# Mutating a nanobody against a PadR family regulator

The target is a PadR family transcriptional regulator from Geminicoccus harenae, possibly just one domain of it. The binder is a nanobody (VHH), numbered sequentially rather than by an antibody scheme.

Target sequence: MSIRPGGLSWSVLMAVHKRRGNAYGVTIREEVSAQSRREPSFGAIYTTLQRLEDDGLLTSREGDPTPERGGRAKRLYELTAPGLRALQEASAGLQSQLEGFAVAGGRAG

Starting nanobody: QVQLVESGGGLVQAGGSLRLSCAASRSISGFFSMGWYRQAPGKQRELVADILGNGFINYADSVKGRFTIARDNAKNTAYLQMNSLKPEDTAVYYCNAVLVSRGVEYLWGQGTQVTVSS

The predicted pose of the binder on its target:
Amino acid sequence: MSIRPGGLSWSVLMAVHKRRGNAYGVTIREEVSAQSRREPSFGAIYTTLQRLEDDGLLTSREGDPTPERGGRAKRLYELTAPGLRALQEASAGLQSQLEGFAVAGGRAG
Amino acid sequence: QVQLVESGGGLVQAGGSLRLSCAASRSISGFFSMGWYRQAPGKQRELVADILGNGFINYADSVKGRFTIARDNAKNTAYLQMNSLKPEDTAVYYCNAVLVSRGVEYLWGQGTQVTVSS
Repeated sequence: MSIRPGGLSWSVLMAVHKRRGNAYGVTIREEVSAQSRREPSFGAIYTTLQRLEDDGLLTSREGDPTPERGGRAKRLYELTAPGLRALQEASAGLQSQLEGFAVAGGRAG
Repeated sequence: QVQLVESGGGLVQAGGSLRLSCAASRSISGFFSMGWYRQAPGKQRELVADILGNGFINYADSVKGRFTIARDNAKNTAYLQMNSLKPEDTAVYYCNAVLVSRGVEYLWGQGTQVTVSS
């Protein structure tokens, strides 16, 4: 299960990693939008989340209802061990591509 | 059981610097990630910086260029160098680590207060 460095799947996995404990559709989209110049639709986010969960890279659970959301529960996402490994592999590839593009000397790593 | 102990917080004037430390009770060479989150009163906990086991580093946009994260595997410690501090950096800073063994384990320190006065 490989993911493309810097693609939407990578961005979603990274968003779940950064937003640990509060990663759901809204906060994931916020984080993905902050990472890129694009604002992917909620539909694109949910389709990607579903695929990543089907591939075993994410798990989800229903969180407790809250008064702020009119009593509606939010679906919280967490990375699995395979998901963390996929994120790490893709992140290393992205970092290597960026370092290879830069003319200035190499980085530690 | 692995424990994380933060230190290095305190009161500092705007424009000043602090270095936070997070010492782990065991070797960190196998950790998936170590990093720092912060939480100001009335706000959600947010990522400040983390470093993955392969060396990939994340920073929050609000701290890029001012904060630097590093690991010292020999001392089982992560460091967050915070320069050019601003009042909006005032928060409790929590060390975080992710371990992958049979499953995924998330570890949190007890937190250290950073207060930046104007």

The target site is mostly helical, with Met14, His17 and Lys18 on one stretch, Arg20 in the adjoining loop, and another helical stretch from Ala81 to Gln95. All structures here were modelled, and every effect on binding is a computed judgment of the interface, not a measurement. Each design was compared with the reference, meaning the best design so far, initially the starting nanobody.

## 1. Ser33Asp

After Ser33Asp, predicted affinity for the target was much lower. Ser33 in CDR1 had only grazed the target's His17 and Arg20, and the mutant could not be placed reliably. A carboxylate near arginine looks attractive, but the cost of partly burying it may have outweighed any attraction.

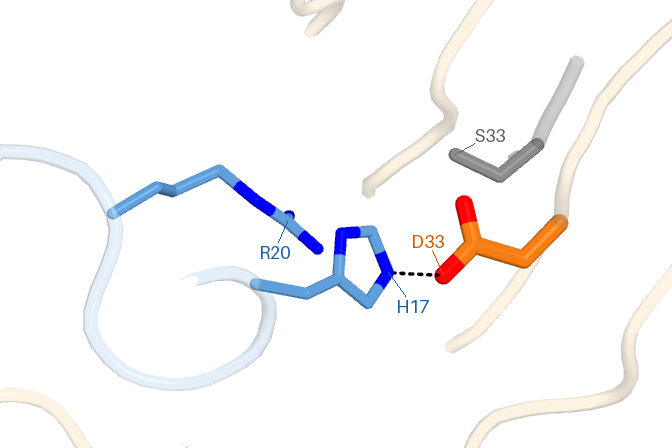
Ser33Asp near the target's His17 and Arg20, with the old side chain gray, the new one orange and target residues blue. Throughout, dashed lines are the polar contacts of just the one model drawn; the text follows the consensus of the predictions, so the two can differ.

## 2. Asp50His

Introducing Asp50His gave a steep decline in predicted binding. Asp50 in CDR2 had hydrogen-bonded to the target's His17, whereas the mutant had no dependable pose. A bulkier, largely neutral ring probably could not replace that compact, charged acceptor.

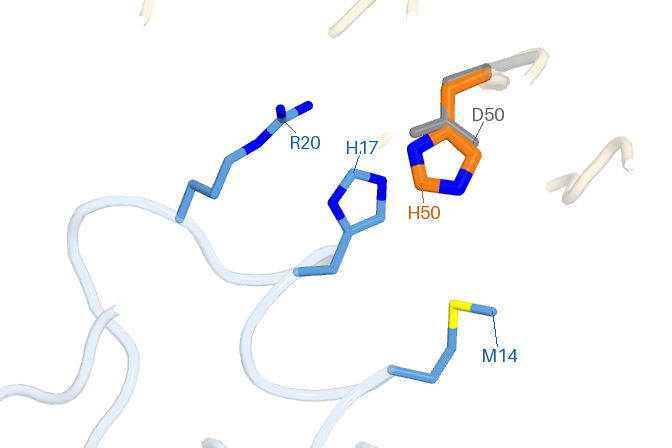
Asp50His, laid onto the reference pose, with the target's Met14, His17 and Arg20.

## 3. Val98Glu

Val98Glu made predicted binding weaker. Val98 in CDR3 had lightly touched the target's Arg20 and Leu84, and the mutant's placement was uncertain. Glutamate may have been too long and polar for a spot bordered by leucine.

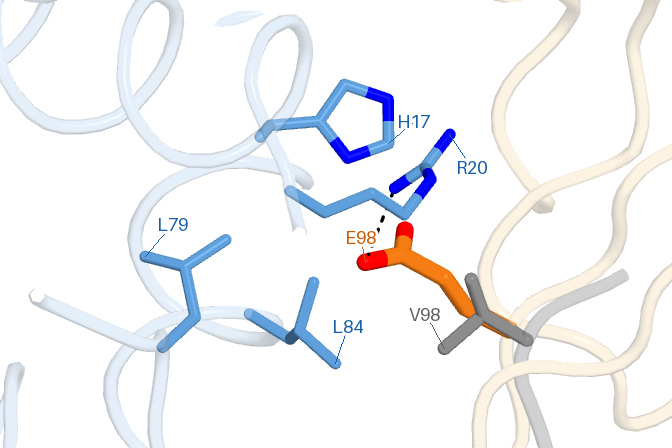
Val98Glu with the target's His17, Arg20, Leu79 and Leu84.

## 4. Asp50Trp + Asn54Ile

With Asp50Trp + Asn54Ile, modelled affinity fell sharply, and no convincing complex emerged. The mutations removed the CDR2 side chains that had hydrogen-bonded to the target's His17 and Gln88 backbone. Their effects cannot be separated, although design 2 suggests that losing Asp50 could have sufficed.

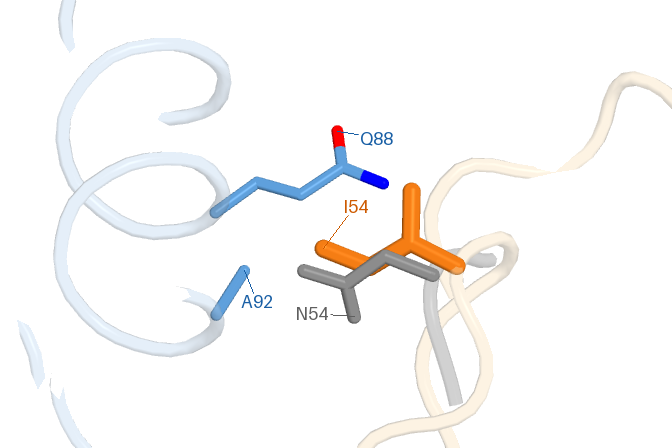
Asn54Ile, laid onto the reference pose, near the target's Gln88 and Ala92.

## 5. Val98Phe

Introducing Val98Phe brought a large drop in predicted binding. Valine's light contact with the target's Arg20 and Leu84 gave way to an unreliable pose. Since both a charged and an aromatic replacement fared badly, limited room is a plausible explanation.

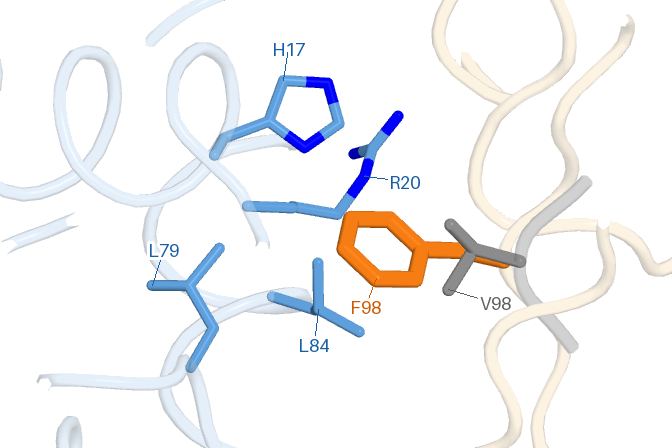
Val98Phe with the target's His17, Arg20, Leu79 and Leu84.

## 6. Leu52Val

Leu52Val made predicted binding essentially no different. Leu52 in CDR2 had skimmed the target's His17, while valine rested against Met14. The binder's Phe56 gained contact with target Leu94, but hydrogen bonds to the target's Lys18 and Gln88 backbones disappeared, as did packing on its Thr80. These changes may have cancelled out, and the reference stayed.

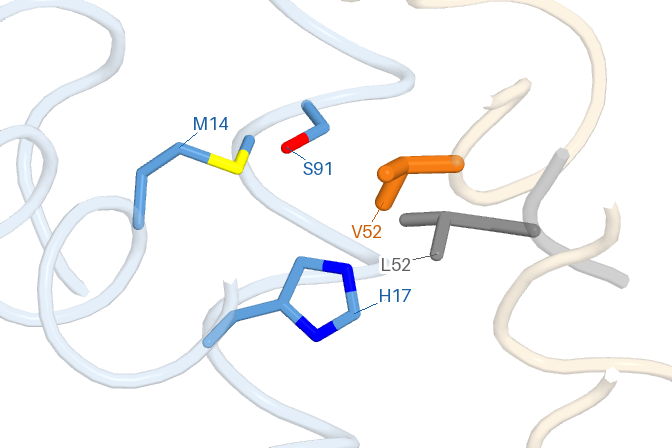
Leu52Val with the target's Met14, His17 and Ser91.

## 7. Leu52Trp

After Leu52Trp, predicted affinity was higher, and this design became the reference. Where leucine had hardly made contact, tryptophan lay against the target's Met14, His17, Leu87, Gln88 and Ser91. Its broad ring apparently filled space between the helices that leucine and valine left open. The backbone of binder Ser101 also gained a hydrogen bond to target Arg85, while binder Tyr37 lost its bond to the target's Lys18 backbone.

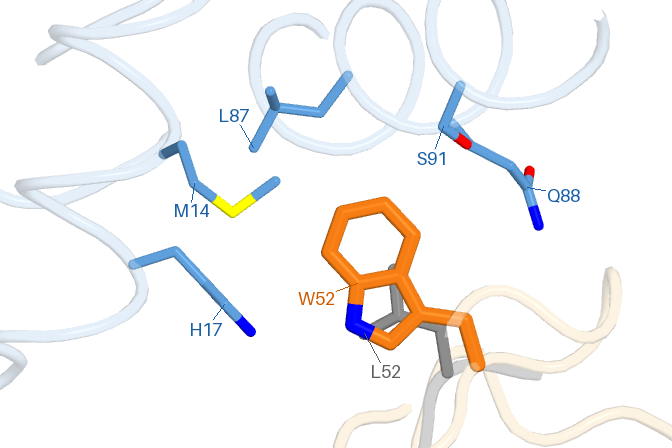
Leu52Trp among the target's Met14, His17, Leu87, Gln88 and Ser91.

## 8. Gly55Met

Introducing Gly55Met caused a major decline in computed binding. Gly55 in CDR2 had sat close to the target's Gln95. Methionine found no lasting contact, and neighbouring Phe56 came off the target's Met14. The long side chain may have disturbed a turn suited to glycine's flexibility.

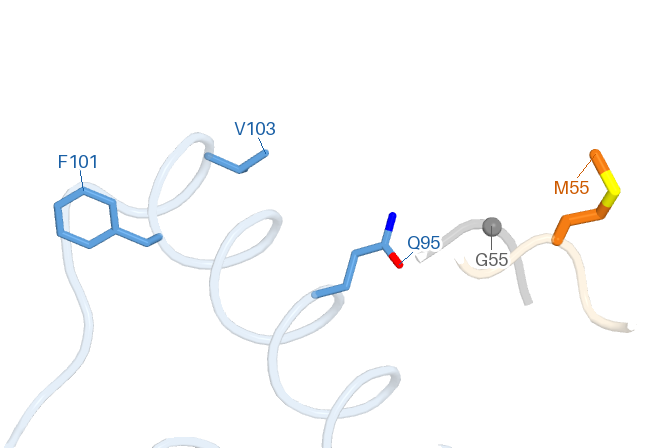
Gly55Met with the target's Gln95, Phe101 and Val103.

## 9. Tyr59Lys + Arg102Glu

Tyr59Lys + Arg102Glu made predicted binding stronger, and both were carried into the new reference. Tyr59 in CDR2 had brushed the target's Lys18, while lysine held no consistent contact. In CDR3, Arg102 had grazed the target's Ala81 and Arg85, and glutamate grazed only Ala81. Relieving repulsion near Arg85 could have helped, but the contacts explain little and neither mutation was tested alone.

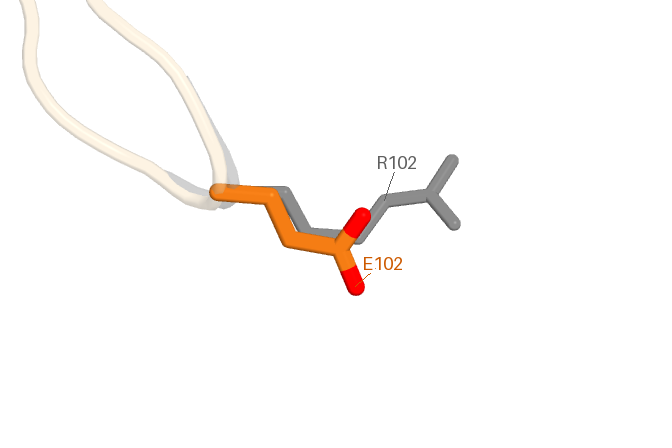
Arg102Glu, with no target residue close enough to be drawn.

## 10. Gly55Thr + Asn96Tyr

After Gly55Thr + Asn96Tyr, predicted affinity was about the same, so the reference stayed. Gly55's backbone hydrogen bond to target Gln95 gave way to threonine packing on Ala92. In CDR3, Asn96 had hydrogen-bonded to target Arg20, whereas tyrosine bonded to and leaned on His17. Binder Tyr37 also lost its bond to Arg20, while framework Leu47 gained a backbone bond with target Lys18. The gains may have offset the losses.

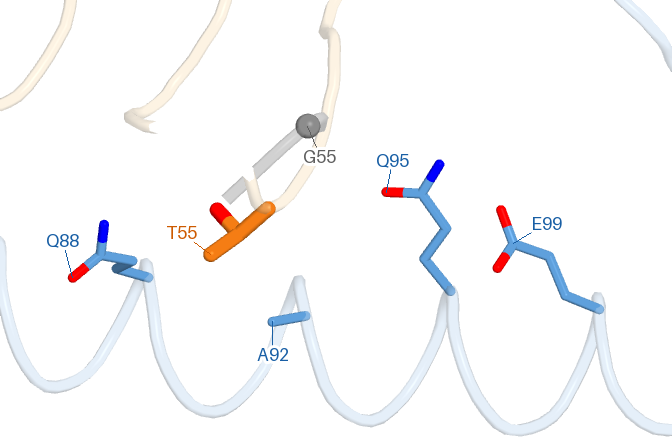
Gly55Thr with the target's Gln88, Ala92 and Gln95.

## 11. Phe32Val + Asn54Ser

Introducing Phe32Val + Asn54Ser produced no real shift in predicted binding, and neither was kept. Valine in CDR1 preserved Phe32's packing on the target's Leu84 and Gln88. Serine touched target Ala92 instead of hydrogen-bonding to the Gln88 backbone. Binder Phe56 picked up the target's Trp10 and Leu94, perhaps compensating for lost CDR3 contacts with its Ala81 and Arg85.

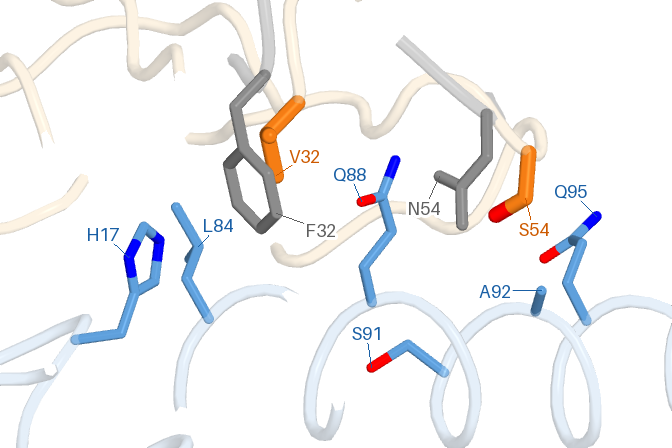
Phe32Val + Asn54Ser with the target's Leu84, Gln88 and Ala92.

## 12. Gly55Ser + Phe56Tyr

Gly55Ser + Phe56Tyr made modelled binding weaker. Serine merely brushed the target's Gln95, losing glycine's backbone hydrogen bond. Tyrosine kept Phe56's contacts with target Ser91 and Gln95 but not Met14. The binder's Asn54 and Asn58 also lost contacts, suggesting that CDR2 as a whole sat less snugly.

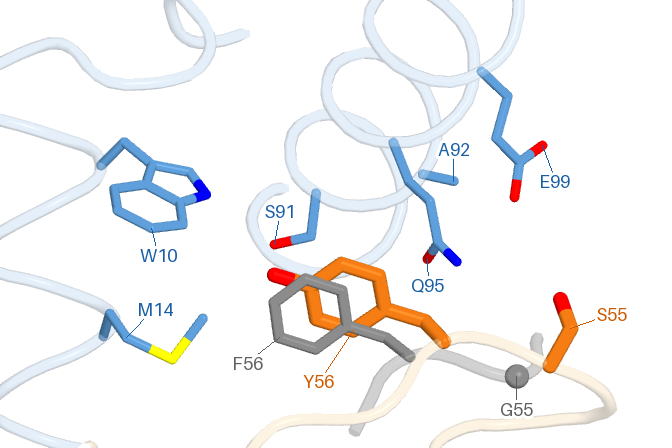
Gly55Ser + Phe56Tyr with the target's Met14, Ser91 and Gln95.

## 13. Val104Tyr

After Val104Tyr, expected affinity was far lower. Val104 in CDR3 had nestled against the target's Thr80, Ala81 and Leu84. Tyrosine retained only Leu84, and binder Ser101 lost its bond to target Arg85. The ring was probably too large to let the loop lie against the helix.

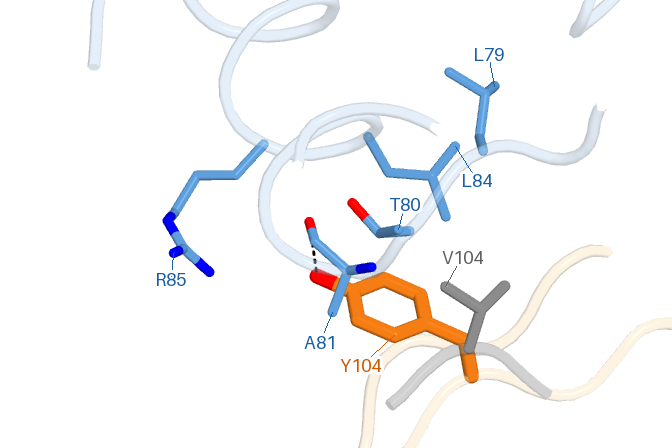
Val104Tyr with the target's Thr80, Ala81, Leu84 and Arg85.

## 14. Phe32Pro + Gly103Asp

Introducing Phe32Pro + Gly103Asp lowered predicted binding. Proline kept the target's Leu84 but lost Gln88, and aspartate in CDR3 gave up glycine's slight contact with target Ala81. Binder Ser101's bond to target Arg85 went too. Both mutations restrict backbone freedom, so either could have reshaped a loop.

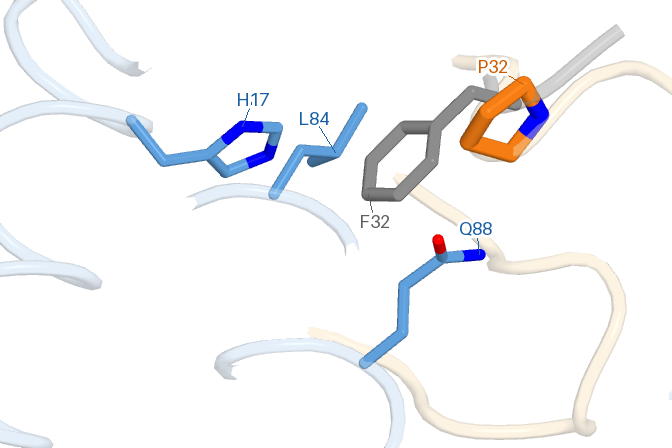
Phe32Pro with the target's His17, Leu84 and Gln88.

## 15. Asn58Lys

Asn58Lys made predicted binding much weaker. Neutral Asn58 in CDR2 had rested against the target's Lys18, and the mutation put another positive charge beside that residue. Repulsion is the likely explanation.

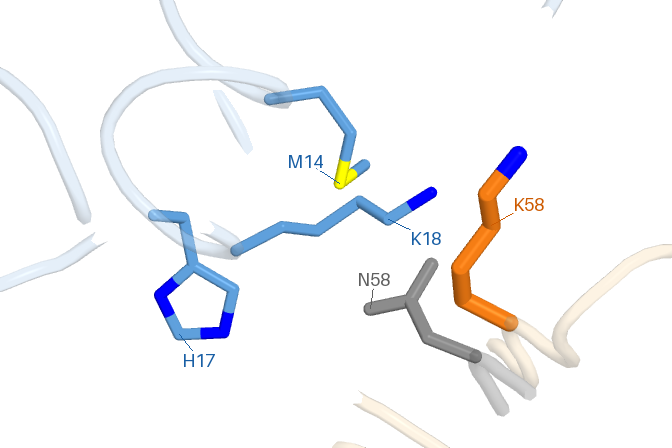
Asn58Lys with the target's Met14, His17 and Lys18.

## 16. Phe56Tyr

After Phe56Tyr alone, predicted affinity was roughly unchanged, and the reference stayed. The pose shifted, with the ring keeping the target's Met14 and Ser91 but leaving Gln95. The extra hydroxyl seemed tolerable, which points to Gly55Ser, alone or in combination, as the liability in design 12.

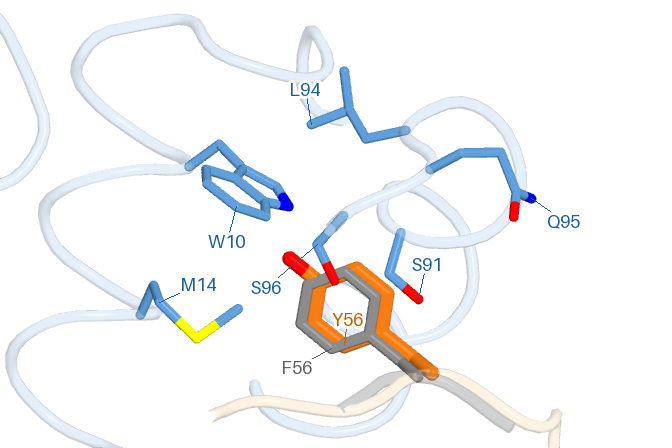
Phe56Tyr with the target's Met14, Ser91 and Gln95.

## 17. Phe32Leu + Gly55Val

Introducing Phe32Leu + Gly55Val led to a large decline in predicted binding. Leucine held the target's Leu84 but not Gln88, while valine traded glycine's backbone hydrogen bond for packing on target Ala92 and Gln95. The binder's Tyr37 and Trp52 lost the target's Arg20 and Met14, respectively. Neither mutation can be singled out, particularly as similarly branched threonine was tolerated at binder position 55 in design 10.

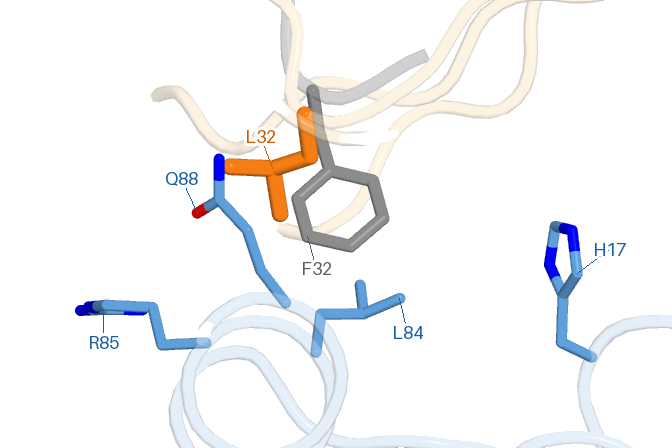
Phe32Leu with the target's His17, Leu84, Arg85 and Gln88.

## 18. Tyr106Thr

Tyr106Thr made predicted binding stronger, giving a new reference. Tyr106 in CDR3 had leaned on the target's Arg20, whereas threonine hydrogen-bonded to it. The binder's Tyr37 and Asn96 lost their own bonds to that arginine, so the gain may reflect a better fit around a smaller polar partner.

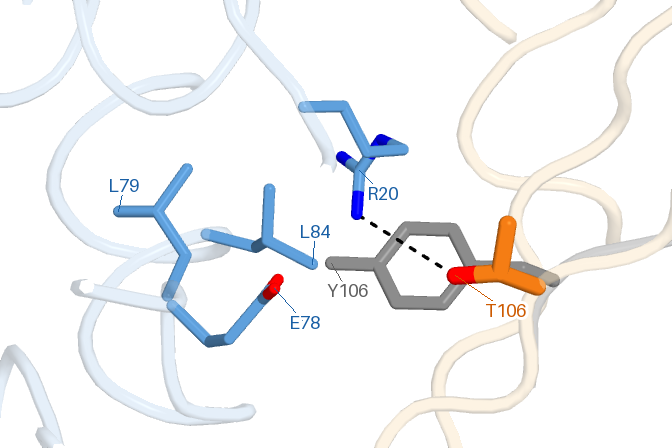
Tyr106Thr with the target's Arg20, Leu79 and Leu84.

## The final design and what the target wants

The best design carried Leu52Trp + Tyr59Lys + Arg102Glu + Tyr106Thr. Its interface was modelled with confidence, and it was predicted to bind far better than the starting nanobody.

Final nanobody: QVQLVESGGGLVQAGGSLRLSCAASRSISGFFSMGWYRQAPGKQRELVADIWGNGFINKADSVKGRFTIARDNAKNTAYLQMNSLKPEDTAVYYCNAVLVSEGVETLWGQGTQVTVSS

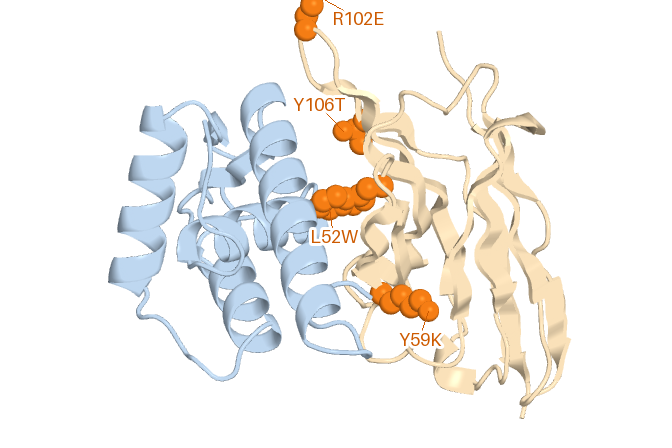
The whole final complex, with the target pale blue, the binder pale orange and side chains that differ from the start as orange spheres.

In CDR2, the predictions favor tryptophan at binder position 52, spanning the target's helices from Met14 and His17 to Leu87, Gln88 and Ser91. They also favor Asp50 as the partner for target His17, an aromatic ring at 56 against target Met14 and Ser91, and neutral Asn58 beside target Lys18. Glycine looks safest at binder position 55, since no design replacing it came out ahead.

Elsewhere, they favor hydrophobic contact from binder position 32 to the target's Leu84 and Gln88, and compact valines at 98 and 104, leaving the binder's Ser101 backbone within reach of target Arg85. Target Arg20 appears best served by a small hydrogen-bonding residue at binder position 106, with framework Tyr37 and Trp108 packed against the arginine. The binder's Lys59 and Glu102 are supported only as a pair.

On the binder, the predictions argue against rings at 50, 98 and 104, methionine at 55, positive charge at 58, and acids at 33 or 98, even with the target's Arg20 nearby.